Student: The target is a TfoX N-terminal domain-containing protein from Bacillota: MIYVNNKPILLVCDNTAFVKMLPCLAEIMREADTGFPYDGAKQHYVLDIDNAKLSKEVIAILEPVTPLPKPKKKVK

The starting nanobody, numbered sequentially like the target, is: QVQLQESGGGLVQAGGSLRLTCALSERTSNLIFLGWFRQPPGKEREFVASLILVIEKTHYTDSVKGRFTISRDNAENTLYLQMNSLKTEDTAVYYCAADIYDPNSDDPIKSYWGQGTQVTVSS

Predicted structure:
Amino acid sequence: MIYVNNKPILLVCDNTAFVKMLPCLAEIMREADTGFPYDGAKQHYVLDIDNAKLSKEVIAILEPVTPLPKPKKKVK
Amino acid sequence: QVQLQESGGGLVQAGGSLRLTCALSERTSNLIFLGWFRQPPGKEREFVASLILVIEKTHYTDSVKGRFTISRDNAENTLYLQMNSLKTEDTAVYYCAADIYDPNSDDPIKSYWGQGTQVTVSS
Repeated sequence: MIYVNNKPILLVCDNTAFVKMLPCLAEIMREADTGFPYDGAKQHYVLDIDNAKLSKEVIAILEPVTPLPKPKKKVK
Repeated sequence: QVQLQESGGGLVQAGGSLRLTCALSERTSNLIFLGWFRQPPGKEREFVASLILVIEKTHYTDSVKGRFTISRDNAENTLYLQMNSLKTEDTAVYYCAADIYDPNSDDPIKSYWGQGTQVTVSS
């Protein structure tokens, strides 16, 4: 998992970065490869981390709407 | 939970105009994205136009720039697509889509799609 401002933004599997195939990403990811990060997963866009411009655009959309990880404080 | 309903499609001659409407069943302050996609006959669904509300940006696919205008009426909870100078290549089923932030979910971005409205442009 890749974090931005302590928020989990990109899924990493086998040294490959993935993002969900969300409508809000469709235009900027129109030329991206797609794949499955693990068995049983839904199809995802493959994000080339070395493409700094595209990575910044993806983060600009996702970071404001990604929650901070919740504490695991469940009381019975 | 949120339902999207498209309307305004139909048959129109090339050079004509149509205005598509997408009604959202609920108002929400957590709206990330509103957009239009289309599926031409025998082809995959493709992007047309969007409002990315979280970054306040509007986008259009190149083939519709200058002819189509996306807009929103927040008071009526409605998305529009004004389509002018229609071409036969614009023939497709048009879908509206929304991404909505759910802060109480472990998967916090929920995507919703309408059922589509047919637009047919005759020569």

Tutor: All structures and changes in binding here are predictions, not measurements.

Student: In the first trial, does the binder's recognition suffer with tryptophan in place of Ile32, valine in place of Ile52, phenylalanine in place of Ala97 and phenylalanine in place of Tyr101?

Tutor: Yes, predicted recognition suffers badly. Originally, Ile32 and Tyr101 meet target Val65, Ile52 meets target Ile61, and Ala97 meets target Pro23. The variant has no reliable pose, so crowding by the added rings is only a guess.

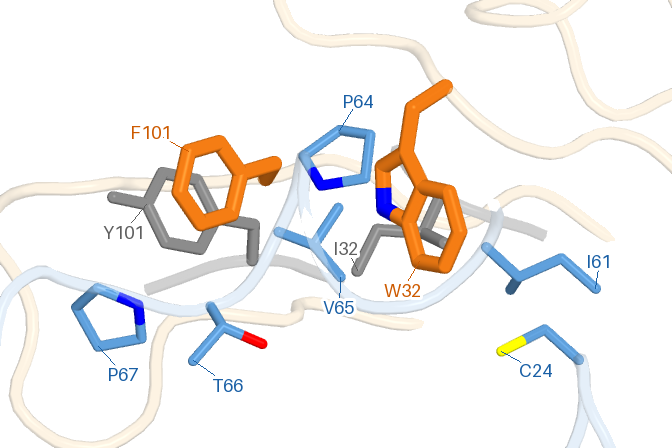
Trp32 and Phe101 near target Val65, with old side chains gray, new ones orange and target residues blue. These views use one predicted model apiece and draw its polar contacts as dashes; the description keeps to bonds found in a majority of the models.

Student: Before I order threonine in place of Val54, tyrosine in place of Ile109 and threonine in place of Ser111, do they hurt binding?

Tutor: No, they are predicted to help, and this becomes the running best. The pose shifts. In CDR2, Thr54 keeps valine's packing against target Ile61 and Pro64, while its hydroxyl allows a hydrogen bond to Ile61's backbone. In CDR3, Tyr109 keeps the backbone bond to target Lys20 and contact with Leu22, trades Val65 for Pro8, Ile9 and Leu62, and bonds to Leu62's backbone. Thr111 still touches target Pro23. Pairing nonpolar packing with backbone bonds plausibly helps, though no substitution is isolated.

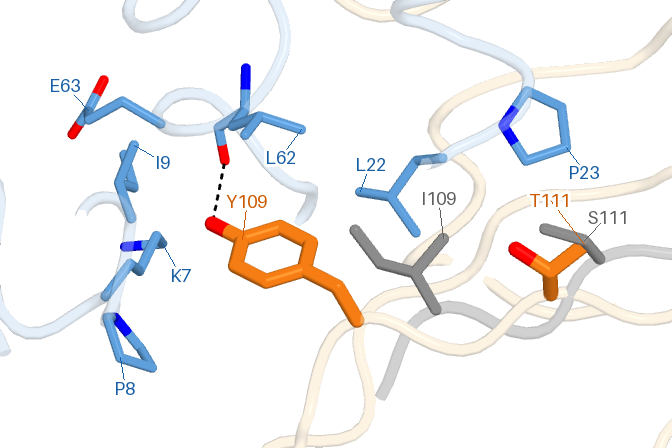
Tyr109 and Thr111 with target Pro8, Ile9, Leu22, Pro23 and Leu62.

Student: What is the net effect of methionine in place of Thr54, valine in place of Ile55 and glutamine in place of Thr111?

Tutor: A large predicted loss, with no dependable pose. Methionine lacks Thr54's hydroxyl, and valine offers less surface than Ile55 lays against target Ala60 and Ile61. Either could matter.

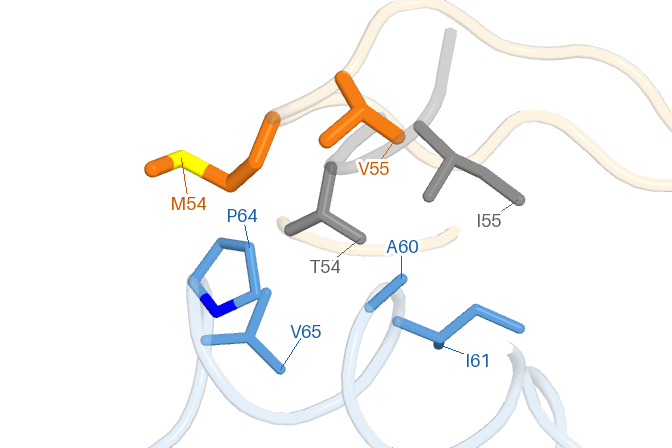
Met54 and Val55 beside target Ala60, Ile61 and Pro64.

Student: Do arginine in place of Ile32, isoleucine in place of Phe33 and glycine in place of Tyr101 compromise recognition?

Tutor: Yes, severely, and the prediction settles on no pose. In CDR1, Ile32 covers target Cys24 and Val65, and Phe33 covers Pro23 and Cys24. Adding charge and removing two rings probably suits this nonpolar patch poorly.

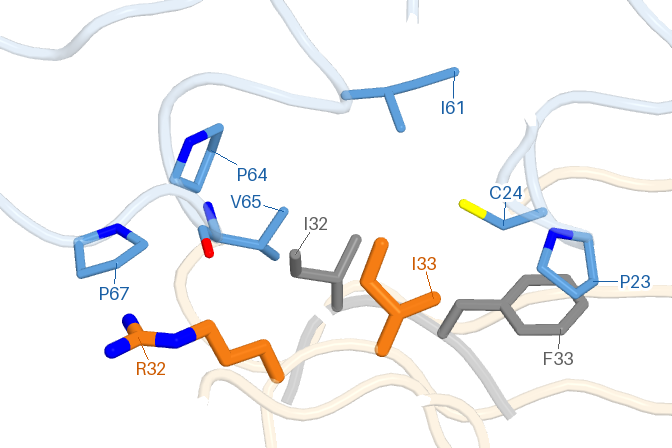
Ile33 and Arg32 near target Pro23, Cys24 and Val65.

Student: Would ordering isoleucine in place of Ser29, threonine in place of Asp99, arginine in place of Tyr101 and isoleucine in place of Tyr109 hurt binding?

Tutor: Yes, predicted binding suffers greatly, leaving no trustworthy pose. Asp99 in CDR3 normally bonds to target Cys24's backbone, and Tyr101 lies against target Lys7, which arginine might repel. Ile109 works in the starting design, so it is unlikely to explain everything.

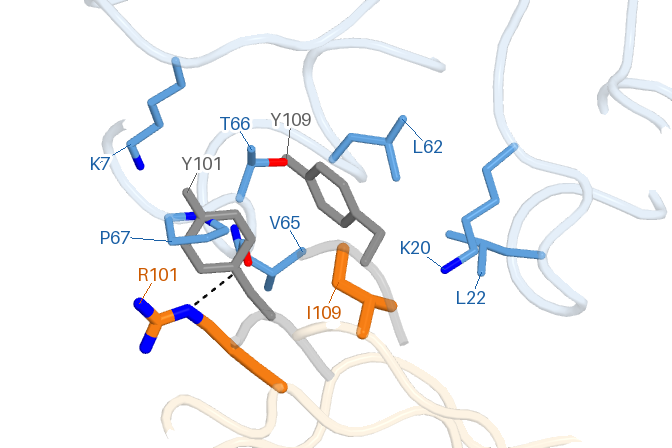
Ile109 and Arg101 near target Lys7, Leu22 and Val65.

Student: What is the net result of serine in place of Tyr101, serine in place of Tyr109 and arginine in place of Thr111?

Tutor: A large computed loss, with a shifted pose. Ser101 keeps target Val65 but loses Lys7. Ser109 only grazes target Leu22 and Pro23, losing both hydrogen bonds. Arg111 gains a bond to target Pro23's backbone and binder Lys57 pairs with target Glu57, but binder Phe33 and Phe37 leave Pro23. The new polar contacts apparently cannot replace the lost packing.

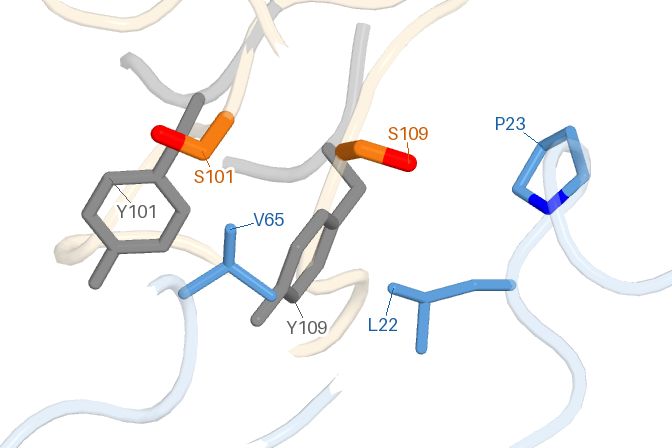
Ser109 and Ser101 with target Leu22, Pro23 and Val65, the old binder overlaid on the new pose.

Student: Is recognition compromised by leucine in place of Ser29, isoleucine in place of Asp99 and tryptophan in place of Tyr109?

Tutor: Yes, it is predicted to weaken. Leu29 makes no lasting contact, and Ile99 cannot keep the bond to target Cys24. Trp109 retains target Leu22 and Leu62 but leaves Pro8 and Ile9, bonding to Val65's backbone instead. The pose moves and binder Thr54 loses target Ile61, so the larger ring may seat the binder differently.

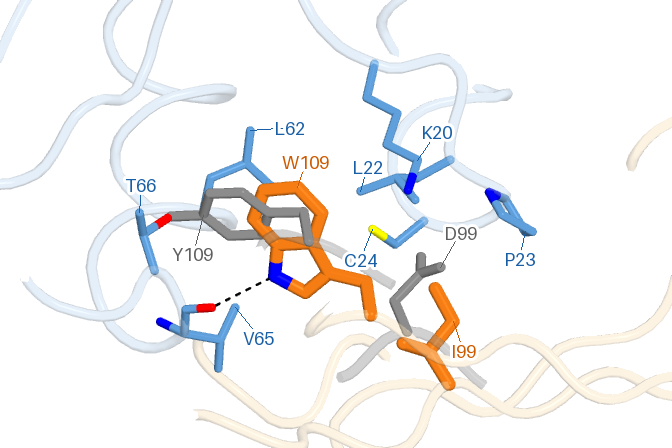
Trp109 and Ile99 with target Leu22, Cys24, Leu62 and Val65.

Student: Before I order threonine in place of Ile32, threonine in place of Ile52 and phenylalanine in place of Tyr109, do they hurt?

Tutor: Yes, predicted binding falls steeply, and the pose is uncertain. The threonines bring polarity where isoleucines touch target Val65 and Ile61. Phenylalanine lacks the hydroxyl that presumably bonds to target Leu62.

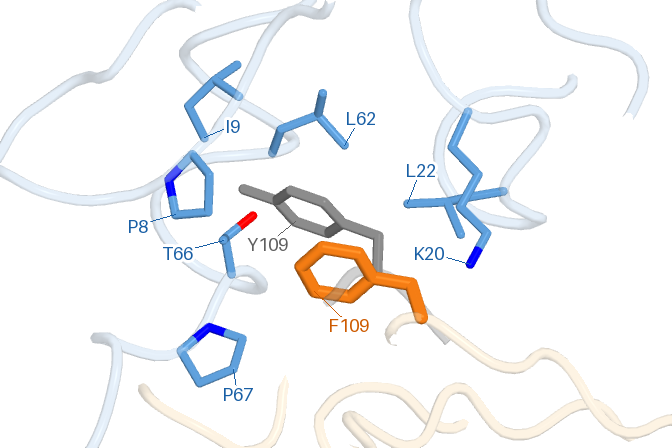
Phe109 near target Pro8, Ile9, Leu22 and Leu62.

Student: What is the net effect of glycine in place of Ser29, leucine in place of Ile32, glutamine in place of His59 and tyrosine in place of Asp107?

Tutor: A predicted loss. Gly29 makes no steady contact, and Leu32 trades target Cys24 and Val65 for Pro64. Gln59 in CDR2 sits more firmly against target Glu27, but neutral Tyr107 in CDR3 forfeits the salt bridge to target Lys20. Binder Tyr101 also leaves Val65, so both charge pairing and packing may contribute.

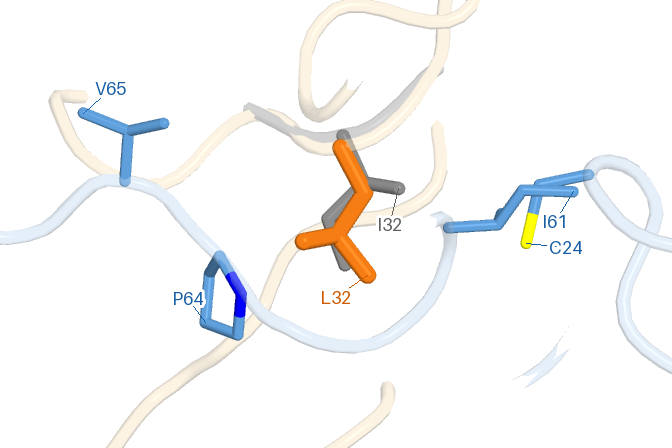
Leu32 with target Cys24, Pro64 and Val65.

Student: Do phenylalanine in place of Ser29, isoleucine in place of Thr54, glutamate in place of Asp99 and tryptophan in place of Tyr109 compromise recognition?

Tutor: Yes, heavily, with no credible pose predicted. Isoleucine cannot make Thr54's side-chain hydrogen bond, and glutamate keeps Asp99's charge but may overreach target Cys24's backbone.

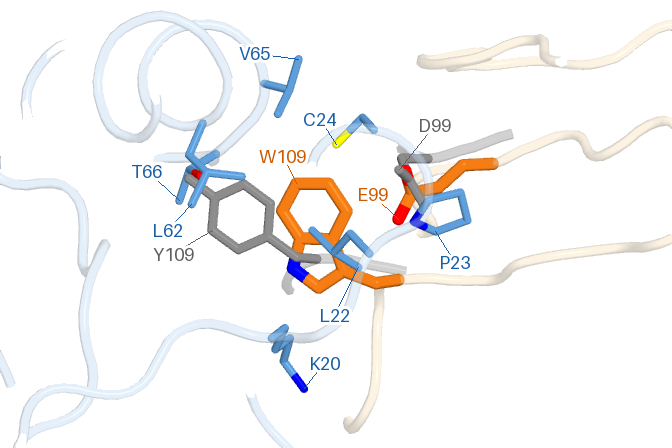
Trp109 and Glu99 near target Leu22, Cys24 and Leu62.

Student: If I order glutamate in place of Ser29, leucine in place of Ile32, leucine in place of Tyr101 and methionine in place of Tyr109, does binding suffer?

Tutor: Yes, computed binding drops sharply, and placement is unreliable. Leucine and methionine are nonpolar, but may not match the tyrosines' broad contact with target Lys7, Val65, Leu22 and Leu62.

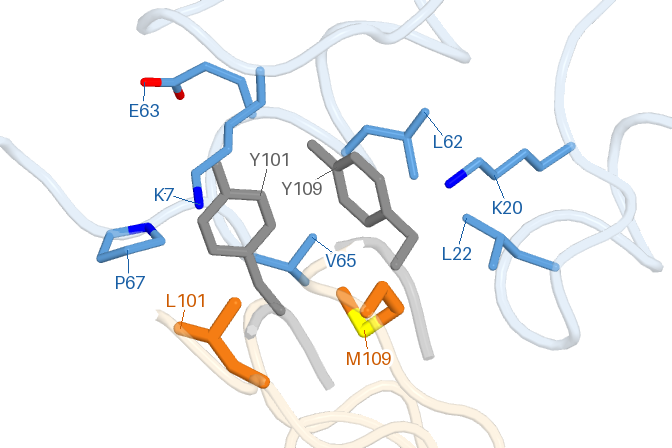
Met109 and Leu101 near target Lys7, Leu22, Leu62 and Val65.

Student: What is the net result of tryptophan in place of Ser29, isoleucine in place of Thr54, isoleucine in place of Asp99 and lysine in place of Tyr109?

Tutor: A large predicted loss, without a firm pose. The isoleucines remove two hydrogen-bonding side chains, and lysine would bring charge among target Ile9, Leu22 and Leu62, probably a poor match.

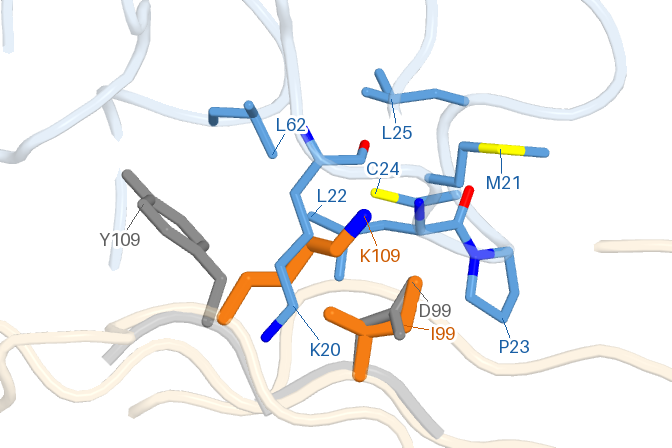
Lys109 and Ile99 near target Leu22, Cys24 and Leu62, overlaid on the earlier pose.

Student: Do aspartate in place of Ser29, threonine in place of Ile55, isoleucine in place of Thr58 and tyrosine in place of Asn104 compromise recognition?

Tutor: No, predicted recognition improves, making this the running best. Asp29 only brushes target Thr66, but neighboring binder Asn30 gains a hydrogen bond to it. Thr55 keeps target Ala60 and Ile61, and position 58 still has no lasting contact. Tyr104 in CDR3 reaches target Pro69, where asparagine made no steady contact. Aromatic rings pack well against proline, so this extension may help, though the credit cannot be divided.

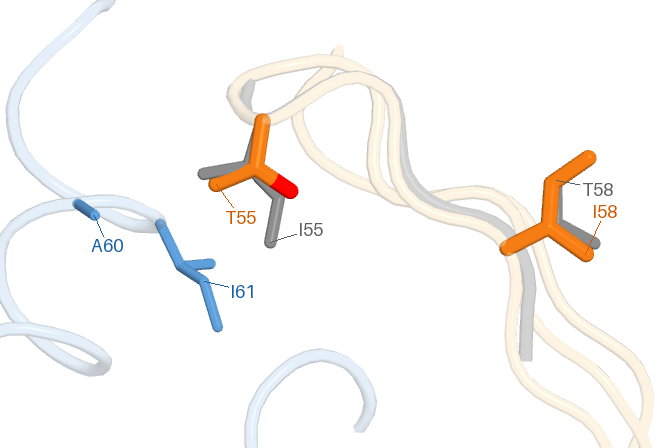
Thr55 and Ile58 with target Ala60 and Ile61.

Student: Before I order aspartate in place of Asn30, tyrosine in place of Phe33, threonine in place of Tyr101 and leucine in place of Tyr109, do they hurt binding?

Tutor: Yes, greatly, and no convincing pose is predicted. Asn30 bonds to target Thr66's backbone and side chain, whereas aspartate lacks the amide donor. Losing both CDR3 rings may also cost packing.

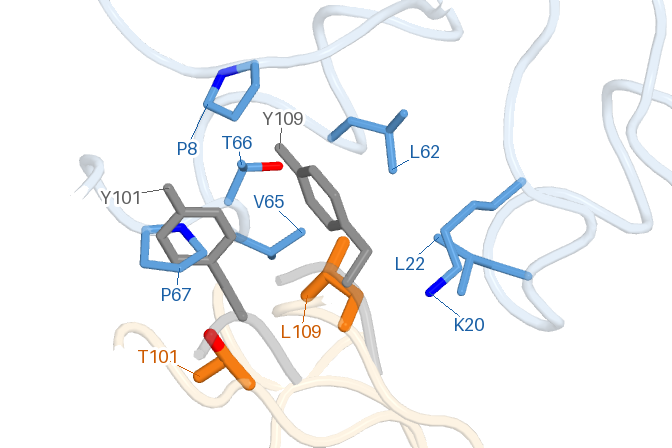
Leu109 and Thr101 near target Leu22, Leu62 and Val65.

Student: What is the net effect of threonine in place of Ile52, tryptophan in place of Thr54 and tryptophan in place of Asp99?

Tutor: A large predicted loss, with the pose unresolved. Thr54 and Asp99 sit close against the backbone of target Ile61 and Cys24, respectively, perhaps leaving no room for tryptophans.

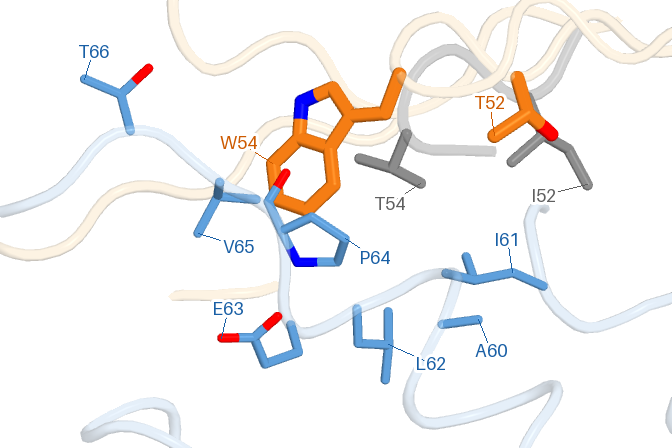
Trp54 and Thr52 near target Ile61 and Pro64, overlaid on the earlier pose.

Student: Do glycine in place of Asn30, leucine in place of Thr54, isoleucine in place of Pro103 and alanine in place of Pro108 compromise recognition?

Tutor: Yes, predicted recognition is far poorer, with no reliable pose. Two more hydrogen-bonding side chains go. Pro103 and Pro108 rest against target Leu68 and Pro8, respectively, and replacing them may also loosen CDR3.

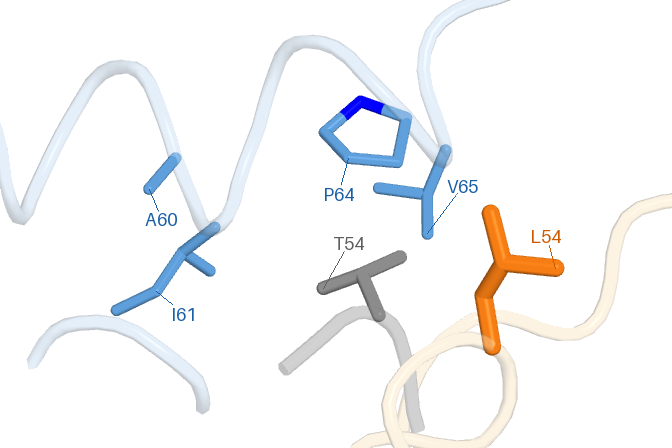
Leu54 near target Ile61 and Pro64.

Student: Which design is best overall?

Tutor: The one carrying Asp29, Thr54, Thr55, Ile58, Tyr104, Tyr109 and Thr111. It is predicted to bind far better than the start, with moderate confidence in its interface: QVQLQESGGGLVQAGGSLRLTCALSERTDNLIFLGWFRQPPGKEREFVASLILTTEKIHYTDSVKGRFTISRDNAENTLYLQMNSLKTEDTAVYYCAADIYDPYSDDPYKTYWGQGTQVTVSS

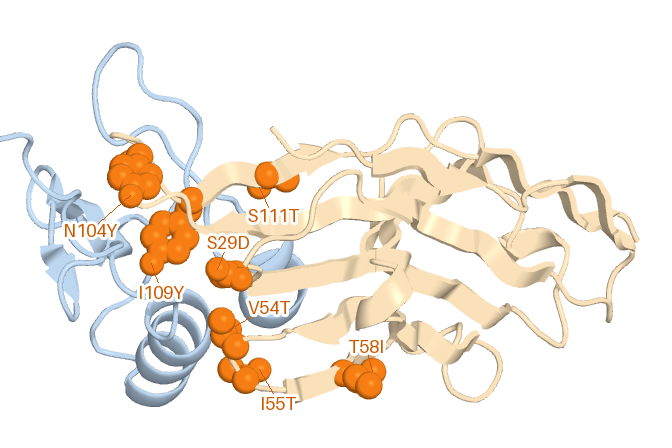
The final complex, with the target pale blue, the binder pale orange and changed side chains as orange spheres.

Student: What does this target want from a binder?

Tutor: The predictions favor nonpolar packing secured by backbone hydrogen bonds. Binder Ile32, Phe33, Ile52 and Tyr101, with framework Phe37 and Trp113, cover target Pro23, Cys24, Ile61 and Val65. Tyr109 supplies a ring and hydroxyl by target Leu22 and Leu62, and Tyr104 extends to Pro69. Compact polar side chains suit binder positions 30, 54 and 99, bonding to target Thr66, Ile61 and Cys24, while an acid at 107 pairs with target Lys20.

Since substitutions always come in groups, the cautions are inferences: avoid bulk at 54 and 99, charge at 32 and 109, and replacing the tyrosines at 101 and 109.